The target was tubulin polymerization-promoting protein family member 3, with this sequence: MAENADMEQLLTAFRKFAVHGDTKATGKDLTGKNWAKLCKDCKIIDGKNITGTDVDIVFSKVKQKTSRVINYEEFQKALEELAPKRFKGQSKEESRYSQH

The starting binder was a nanobody of 119 residues: DVQLVESGGGLVQAGGSLRLSCAASGFTFDNALNYWGRQAPGKGREWVSGISEIIGFKAYAKSVKGRFTISRDNAKNTLYLQMNNLKPEDTALYYCARSSEDDPSEFYWGQGTQVTVSS

The two are predicted to dock like this:
């Protein structure tokens, strides 16, 4: 029930970025450029643990060999690939504000 | 001030369930990455589960996938961790963390809530 709302939110975000800057786009596929923009806007790229190069590499890893775009399933796999690195690189010593 | 306060920890027998809560204050729920981490005695910190508020993406560490569920209630500004089928190796201090609005590489985190799973 609450899980369905989160899944709809993720699909909506995918479609929003899939059509960004492209009047011919159908919202079914995400280019590498728009994937990188999503990662930047959603703060997955943080300049320390995940860089623009990291997300470009993951895009290449999950896309089909001859494709220049990823579909929704590949997009989900790309996020799953990045998650451990994005969160694992955060330690309690790097937090500034919760220990006053 | 940004504050994160965890609750819901305690002593539970193996196979049991607990629901942890993390109440946040001093910020709004947008553009945030949130996660649960844990630290067992004599071990380093490990992330358990994360969620992107912006896109609704959820992720889990391999060791807890299928047993733990992260969720949130935006109206209450509260993050949850439902923990089922608990094992003694899940014993740890559990803490929540939320990304800083100023620098996404920095997180605020709470003091934690103790979870102890007896055999």
């Amino acid at each position: 029930m609450a899980e369905n709302a989160d899944m709809e939110q993720l699909l909506t975000a995918f479609r929003k970025f899939a059509v960004h800057g492209d009047t011919k786009a159908t919202g079914k596929d995400l280019t590498g450029k728009n994937w990188a923009k999503l990662c930047k806007d959603c703060k997955i790229i943080d300049g320390k643990n995940i860089t623009g190069t990291d997300v470009d590499i993951v895009f290449s890893k999950v896309k089909q060999k001859t494709s220049r775009v990823i579909n929704y399933e590949e997009f989900q796999k790309a996020l799953e690939e990045l998650a451990p690195k994005r969160f694992k690189g955060q330690s309690k010593e790097e937090s500034r504000y919760s220990q006053h | 001030d940004v504050q994160l306060v965890e609750s819901g920890g305690g002593l539970v027998q193996a196979g049991g369930s607990l629901r942890l809560s993390c109440a946040a204050s001093g910020f709004t729920f947008d553009n945030a990455l949130n996660y649960w981490g844990r630290q067992a005695p004599g071990k380093g910190r490990e992330w358990v589960s994360g969620i992107s508020e912006i896109i609704g993406f959820k992720a889990y560490a391999k060791s807890v996938k299928g047993r733990f569920t992260i969720s949130r209630d935006n109206a209450k500004n509260t993050l949850y961790l439902q923990m089922n089928n608990l094992k003694p190796e899940d014993t740890a201090l559990y803490y929540c963390a939320r990304s800083s609005e100023d620098d996404p590489s920095e997180f605020y985190w709470g003091q934690g809530t103790q979870v102890t799973v007896s055999s």

The site combined helices and loops. The target offered hydrophobic side chains such as Leu10, Cys42, Leu79 and Phe87, alongside polar ones such as Asp6, Gln9, Lys43 and Arg86. The nanobody met them with its three binding loops, CDR1, CDR2 and CDR3, and part of its framework. Residues are numbered sequentially along each chain, not by an antibody scheme, and every mutation was in the binder. All structures and binding effects here were predicted by computation, and none is an experimental finding.

The first candidate, Ser100Asn with Glu106Leu in CDR3, was predicted to bind better than the start and became the running best. Glu106 had formed a salt bridge with target Arg96, whereas leucine only grazed target Gln90. Position 100 had no stable contact in either form. Elsewhere, binder Leu33 reached target Phe87, and binder Ile54 lost a backbone hydrogen bond to target Gln9. These contacts did not readily explain the gain.

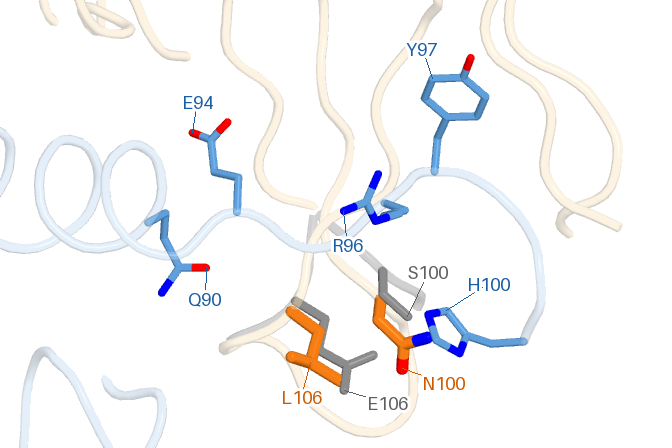
Glu106Leu and Ser100Asn near target Gln90, Arg96 and Tyr97, with old side chains gray, new ones orange and target residues blue. Each close-up shows one of several predicted models, with close polar atoms joined by dashes; a bond that most other predictions lack is treated as absent in the text.

Leu33Ile in CDR1 came with Ser52Ile and Ile54Ala in CDR2, and predicted binding was judged better than the running best's. Ser52 had only brushed target Cys42, but isoleucine lay against target Ile44 and Phe87. Positions 33 and 54 kept their partners, with the small Ala54 still reaching target Cys42. Burying more hydrophobic surface at 52 was a plausible reason, though no mutation was tested alone. All three were carried forward.

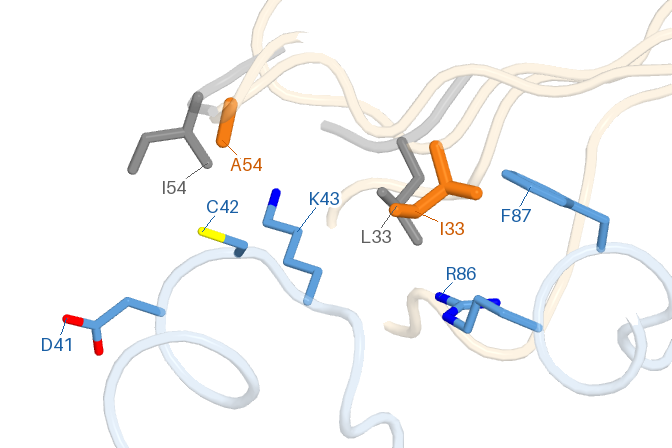
Leu33Ile and Ile54Ala beside target Cys42, Lys43, Arg86 and Phe87.

Next to the running best, the candidate with Gly56Leu in CDR2 and Ser105Thr in CDR3 was expected to bind worse, and it was set aside. Leu56 pressed against target Asp6 and Gln9, which glycine had hardly reached, while Thr105 stayed on target Asp46 and Lys48. However, binder Glu53 lost its backbone hydrogen bond to target Gln9, and binder Ile52 left target Phe87. A side chain at 56 may have displaced the surrounding loop.

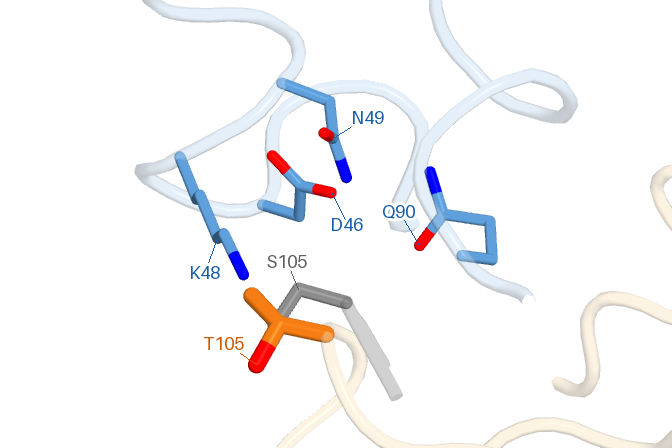
Ser105Thr beside target Asp46, Lys48 and Asn49.

For Ala54Ile with Leu106Pro, the computed outcome was negative for binding, and neither was kept. Restoring isoleucine at 54 brought a backbone hydrogen bond to target Gln9 but gave up contact with target Cys42. Pro106 lost the contact that leucine had by then made with target Gln90, and its neighbours lost target Asp46 and Gly89. Proline restricts the backbone, so it may have bent this part of CDR3 unfavorably.

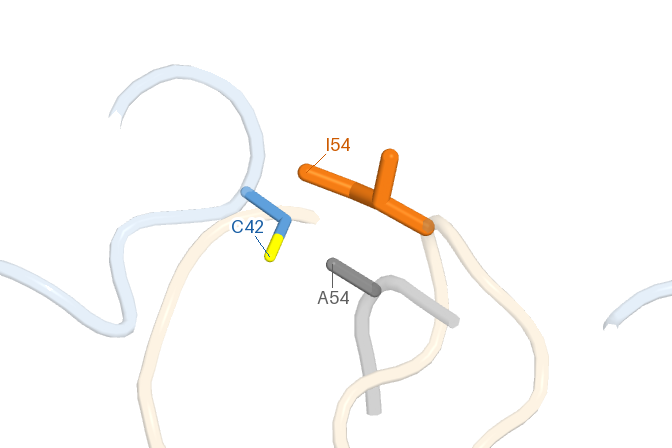
Ala54Ile next to target Cys42.

Relative to the running best, Asn34Ala, Lys58Leu and Ser99Asp were together predicted to favor complex formation, and all were adopted. In CDR3, Ser99 had lacked a lasting partner, but aspartate formed a salt bridge with target Lys43. In CDR2, Leu58 stayed against target Asp6 while giving up lysine's salt bridge to it. Position 34 in CDR1 remained at the fringe of target Phe87. The new charge pair may have been worth more than the old, although the effects could not be separated.

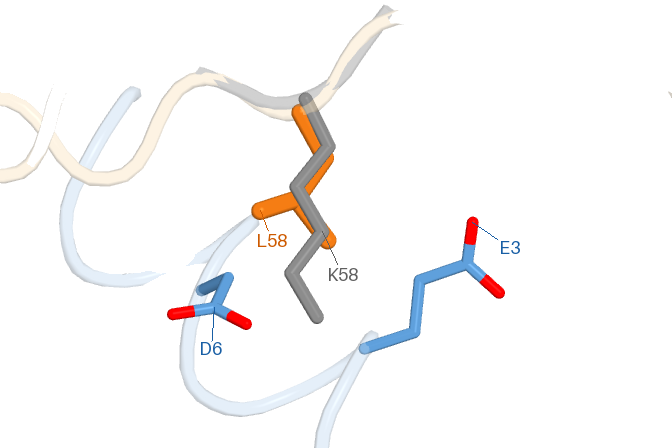
Lys58Leu near target Glu3 and Asp6.

Ile52Met with Ile55Leu seemed neutral for modelled binding, so the running best stood. Met52 kept target Ile44 and Phe87 and exchanged Cys42 for Arg86. Leu55 preserved the main-chain hydrogen bond with target Leu10 and stayed on Cys42 and Leu79, while its packing moved from Leu10 and Ala13 to Leu38. This hydrophobic patch apparently accepted another pair of similarly sized nonpolar side chains.

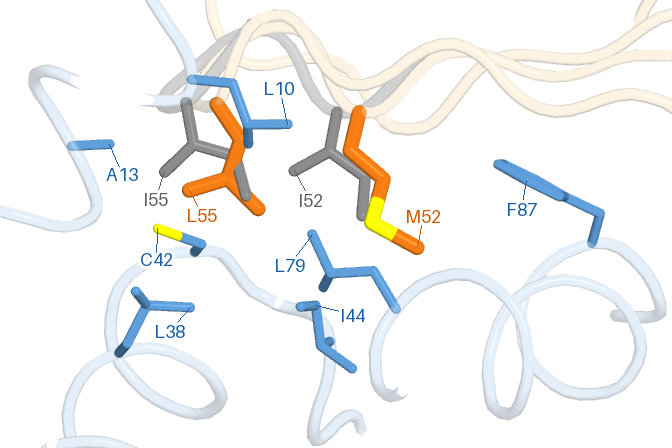
Ile55Leu and Ile52Met among target Leu10, Leu38, Cys42, Ile44 and Phe87.

The next candidate combined Tyr35Val, Ile55Leu and Ala59Phe. Its predicted binding was judged worse, and it was dropped. Val35 in CDR1 still met target Phe87, and Phe59 in CDR2 leaned on target Ala83 and Phe87, which alanine had only skimmed. The binder shifted, and its Ser105 lost a backbone hydrogen bond to target Asn49. Because Leu55 made the same contacts as in the neutral candidate, suspicion fell mainly on the size changes at 35 and 59.

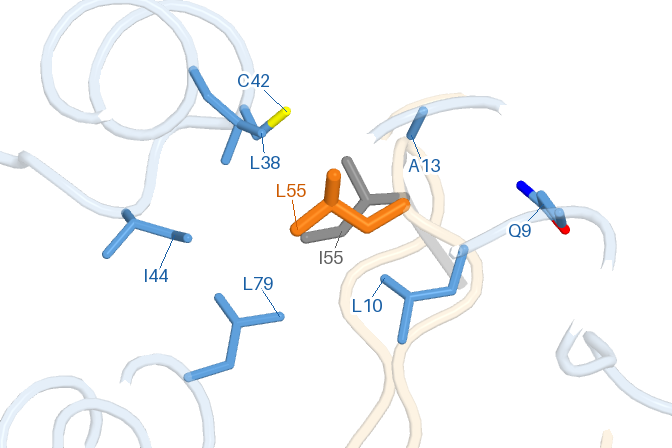
Ile55Leu surrounded by target Leu10, Ala13, Leu38, Cys42 and Leu79.

Beside the running best, the CDR2 variant Gly50Arg, Gly56Asp and Phe57Trp was expected to bind far worse and was discarded. It could not be placed reliably on the target, so its contacts were unknown. Previously, Gly50 had sat near target Phe87, Gly56 near target Asp6, and Phe57 against target Leu10, Leu79 and Glu80. Crowding, or repulsion between the new aspartate and target Asp6, was a possible cause.

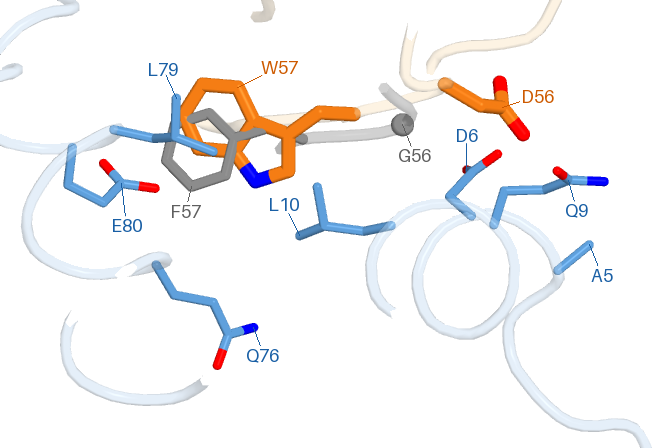
Phe57Trp and Gly56Asp with target Asp6, Gln9, Leu10, Leu79 and Glu80.

The computed effect of Ile55Met with Ser105Thr was negative for binding, leaving the running best unchanged. Met55 reached target Leu38 and Ile44 but left Ala13, and binder Ile52 lost target Cys42. Thr105 lacked serine's backbone hydrogen bond to target Asn49. Either that loss or the cost of ordering a flexible methionine could have outweighed the wider reach.

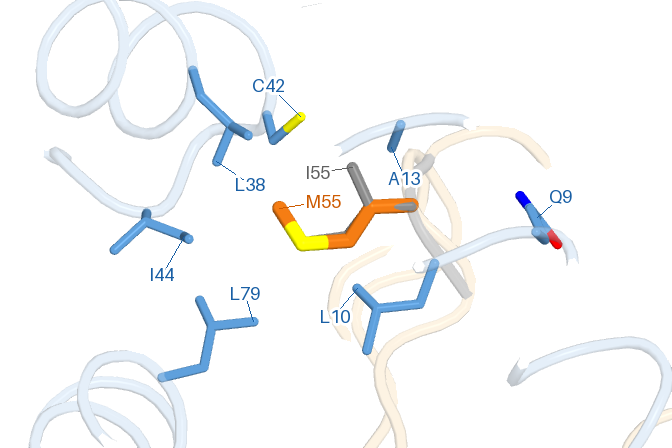
Ile55Met among target Leu10, Ala13, Leu38, Cys42 and Ile44.

Ile51Tyr, Ala54Trp and Leu58Tyr were predicted to disfavor complex formation strongly and were not kept. Tyr51 remained marginal to the interface, Trp54 added contact with target Asp41, and Tyr58 hydrogen-bonded to target Asp6. Binder Ile52 lost target Cys42, but the contacts hardly accounted for so large a drop. Three new aromatic side chains may have strained CDR2, a reminder that added contacts need not mean a better fit.

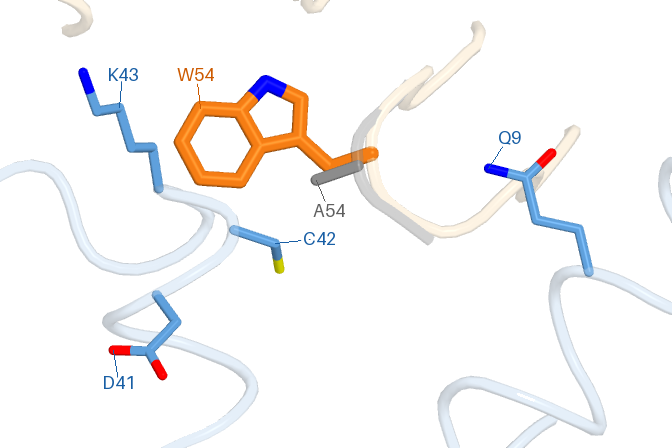
Ala54Trp beside target Gln9, Asp41, Cys42 and Lys43.

Glu53Asp, Asp102Glu and Leu106Gly seemed to leave predicted binding about the same, and the running best was retained. Asp53 kept the hydrogen bond to target Gln9, as suited a bond made through the backbone. Position 102 had no regular partner before or after, and 106 went from none to a faint touch on target Tyr97. These side chains probably contributed little at this stage.

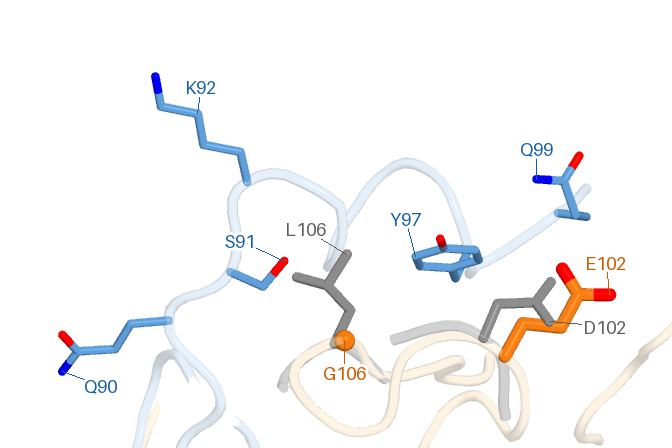
Leu106Gly and Asp102Glu with target Gln90, Lys92 and Tyr97.

The candidate with Gly50Arg, Gly56Phe and Asp99Gly was judged far worse in predicted binding and was rejected. No dependable arrangement of the complex emerged. The mutations put large side chains where glycines had lain close to target Phe87 and Gln9, and removed the charge that had paired with target Lys43. Any of these could have contributed.

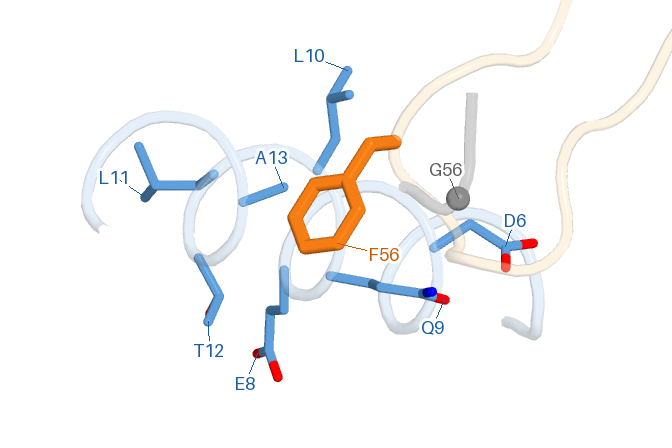
Gly56Phe, laid onto the earlier design's pose, near target Asp6, Gln9 and Leu10.

Next to the running best, the variant Tyr35Leu, Phe57Trp and Phe107Glu was modelled as binding worse, and it went no further. Trp57 kept target Leu79 but exchanged Leu10 and Glu80 for Ile44, Ala83 and Phe87. Leu35 still met target Phe87, and position 107 in CDR3 stayed peripheral. Despite a new salt bridge from binder Lys65 to target Glu80, packing suffered: binder Ile55 lost target Leu79, and binder Ile33 lost target Phe87. The larger ring may have competed for their space.

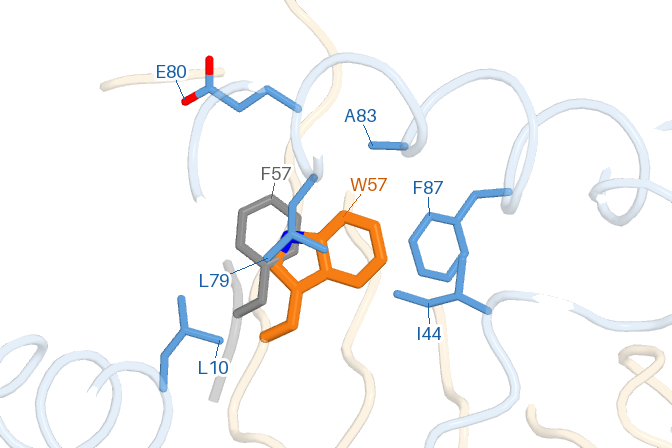
Phe57Trp among target Leu10, Ile44, Leu79, Ala83 and Phe87.

For Ile52Val, Gly56Val and Phe107Ile, the computed outcome was strongly negative for binding, and none was retained. The shorter Val52 no longer reached target Phe87, while Val56 pressed on target Asp6 and Gln9. The binder moved, losing the backbone hydrogen bonds from its Glu53 to target Gln9 and from its Ile55 to target Leu10. Ile107 gained a main-chain hydrogen bond with target Arg96, which apparently could not offset the loosening of CDR2.

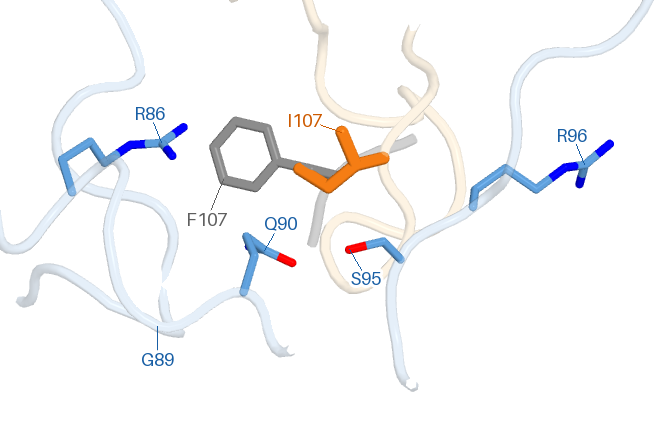
Phe107Ile near target Arg86, Gln90 and Arg96.

Relative to the running best, Ile33Trp, Tyr35His and Ile51Gly were expected to disfavor the complex greatly and were set aside. Trp33 kept target Arg86 but traded Lys43 and Phe87 for Ile44 and Ala83. His35 stayed on target Phe87, and Gly51 made no lasting contact. The binder shifted, and target Lys43 lost its bonds to binder Asn31 and Asp99, the latter turning to target Arg86. Bulk at 33 or lost loop support at 51 may have driven the move.

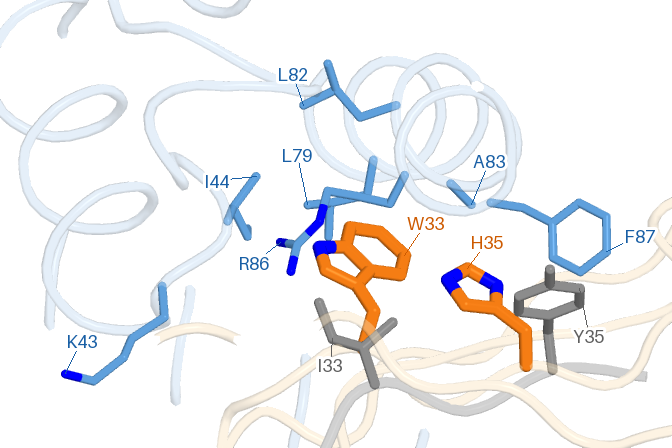
Ile33Trp and Tyr35His with target Lys43, Ile44, Ala83, Arg86 and Phe87.

With Ile55Val, Gly56Gln and Leu106Asp, predicted affinity was lower than for the running best, which stayed in place. Val55 lost the main-chain hydrogen bond with target Leu10 and the contact with target Leu79. Gln56 rested on target Gln9, whose hydrogen bond to binder Glu53 disappeared, and Asp106 reached target Lys92. Weaker backbone anchoring of CDR2 was again a plausible explanation.

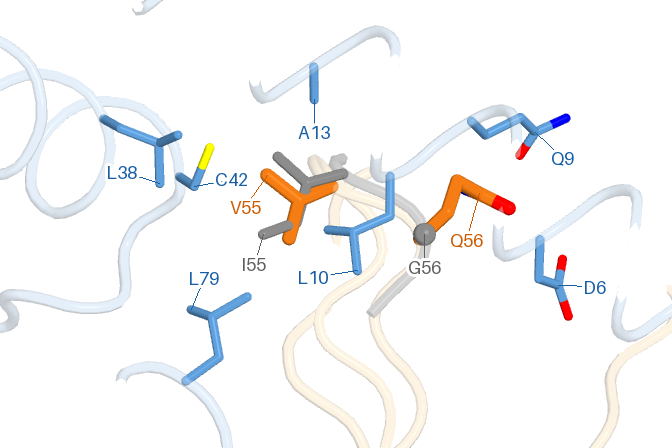
Ile55Val and Gly56Gln beside target Asp6, Gln9, Leu10 and Leu79.

The best design overall was the fifth candidate, which carried Leu33Ile, Asn34Ala, Ser52Ile, Ile54Ala, Lys58Leu, Ser99Asp, Ser100Asn and Glu106Leu. It was predicted to bind far better than the start, with a confidently modelled interface.

Its sequence was: DVQLVESGGGLVQAGGSLRLSCAASGFTFDNAIAYWGRQAPGKGREWVSGIIEAIGFLAYAKSVKGRFTISRDNAKNTLYLQMNNLKPEDTALYYCARDNEDDPSLFYWGQGTQVTVSS

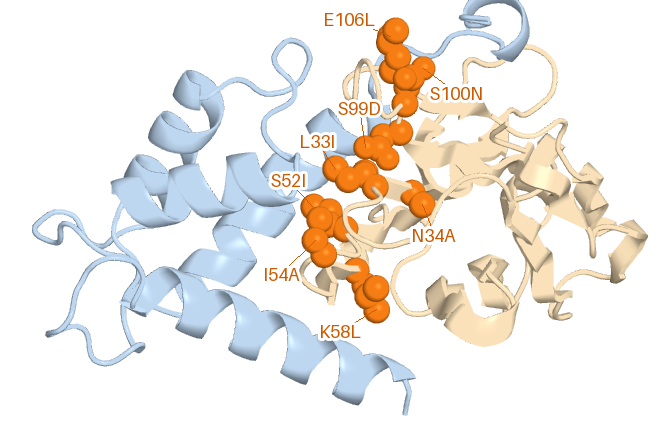
The whole final complex, with the target pale blue, the binder pale orange and the side chains that differ from the start as orange spheres.

The predictions favored a CDR2 that laid moderately sized hydrophobic side chains on the target's nonpolar patch. Binder Ile52 covered target Cys42, Ile44 and Phe87, while binder Ile55 and Phe57 shared target Leu10 and Leu79. Methionine at 52 with leucine at 55 served about equally well. Small residues at 54 and 56 accompanied backbone hydrogen bonds from binder positions 53 to 55 to target Gln9 and Leu10.

Around that core, the favored binder surrounded target Phe87 with aliphatic Ile33 and aromatic Tyr35 and Trp47, and offered acidic Asp99 to target Lys43. Its Asn31, Pro104 and Ser105 made backbone hydrogen bonds to target Lys43, Arg86 and Asn49, respectively. Binder positions 53, 102 and 106 appeared to allow some variation.

The predictions disfavored every candidate that replaced binder Gly50, Ile51, Gly56 or Tyr35, or that introduced tryptophan at 33, 54 or 57, threonine at 105 or proline at 106. Those mutations always came with others, so individual blame remained uncertain. On the whole, the predictions favored a close hydrophobic fit with intact backbone hydrogen bonds over added bulk.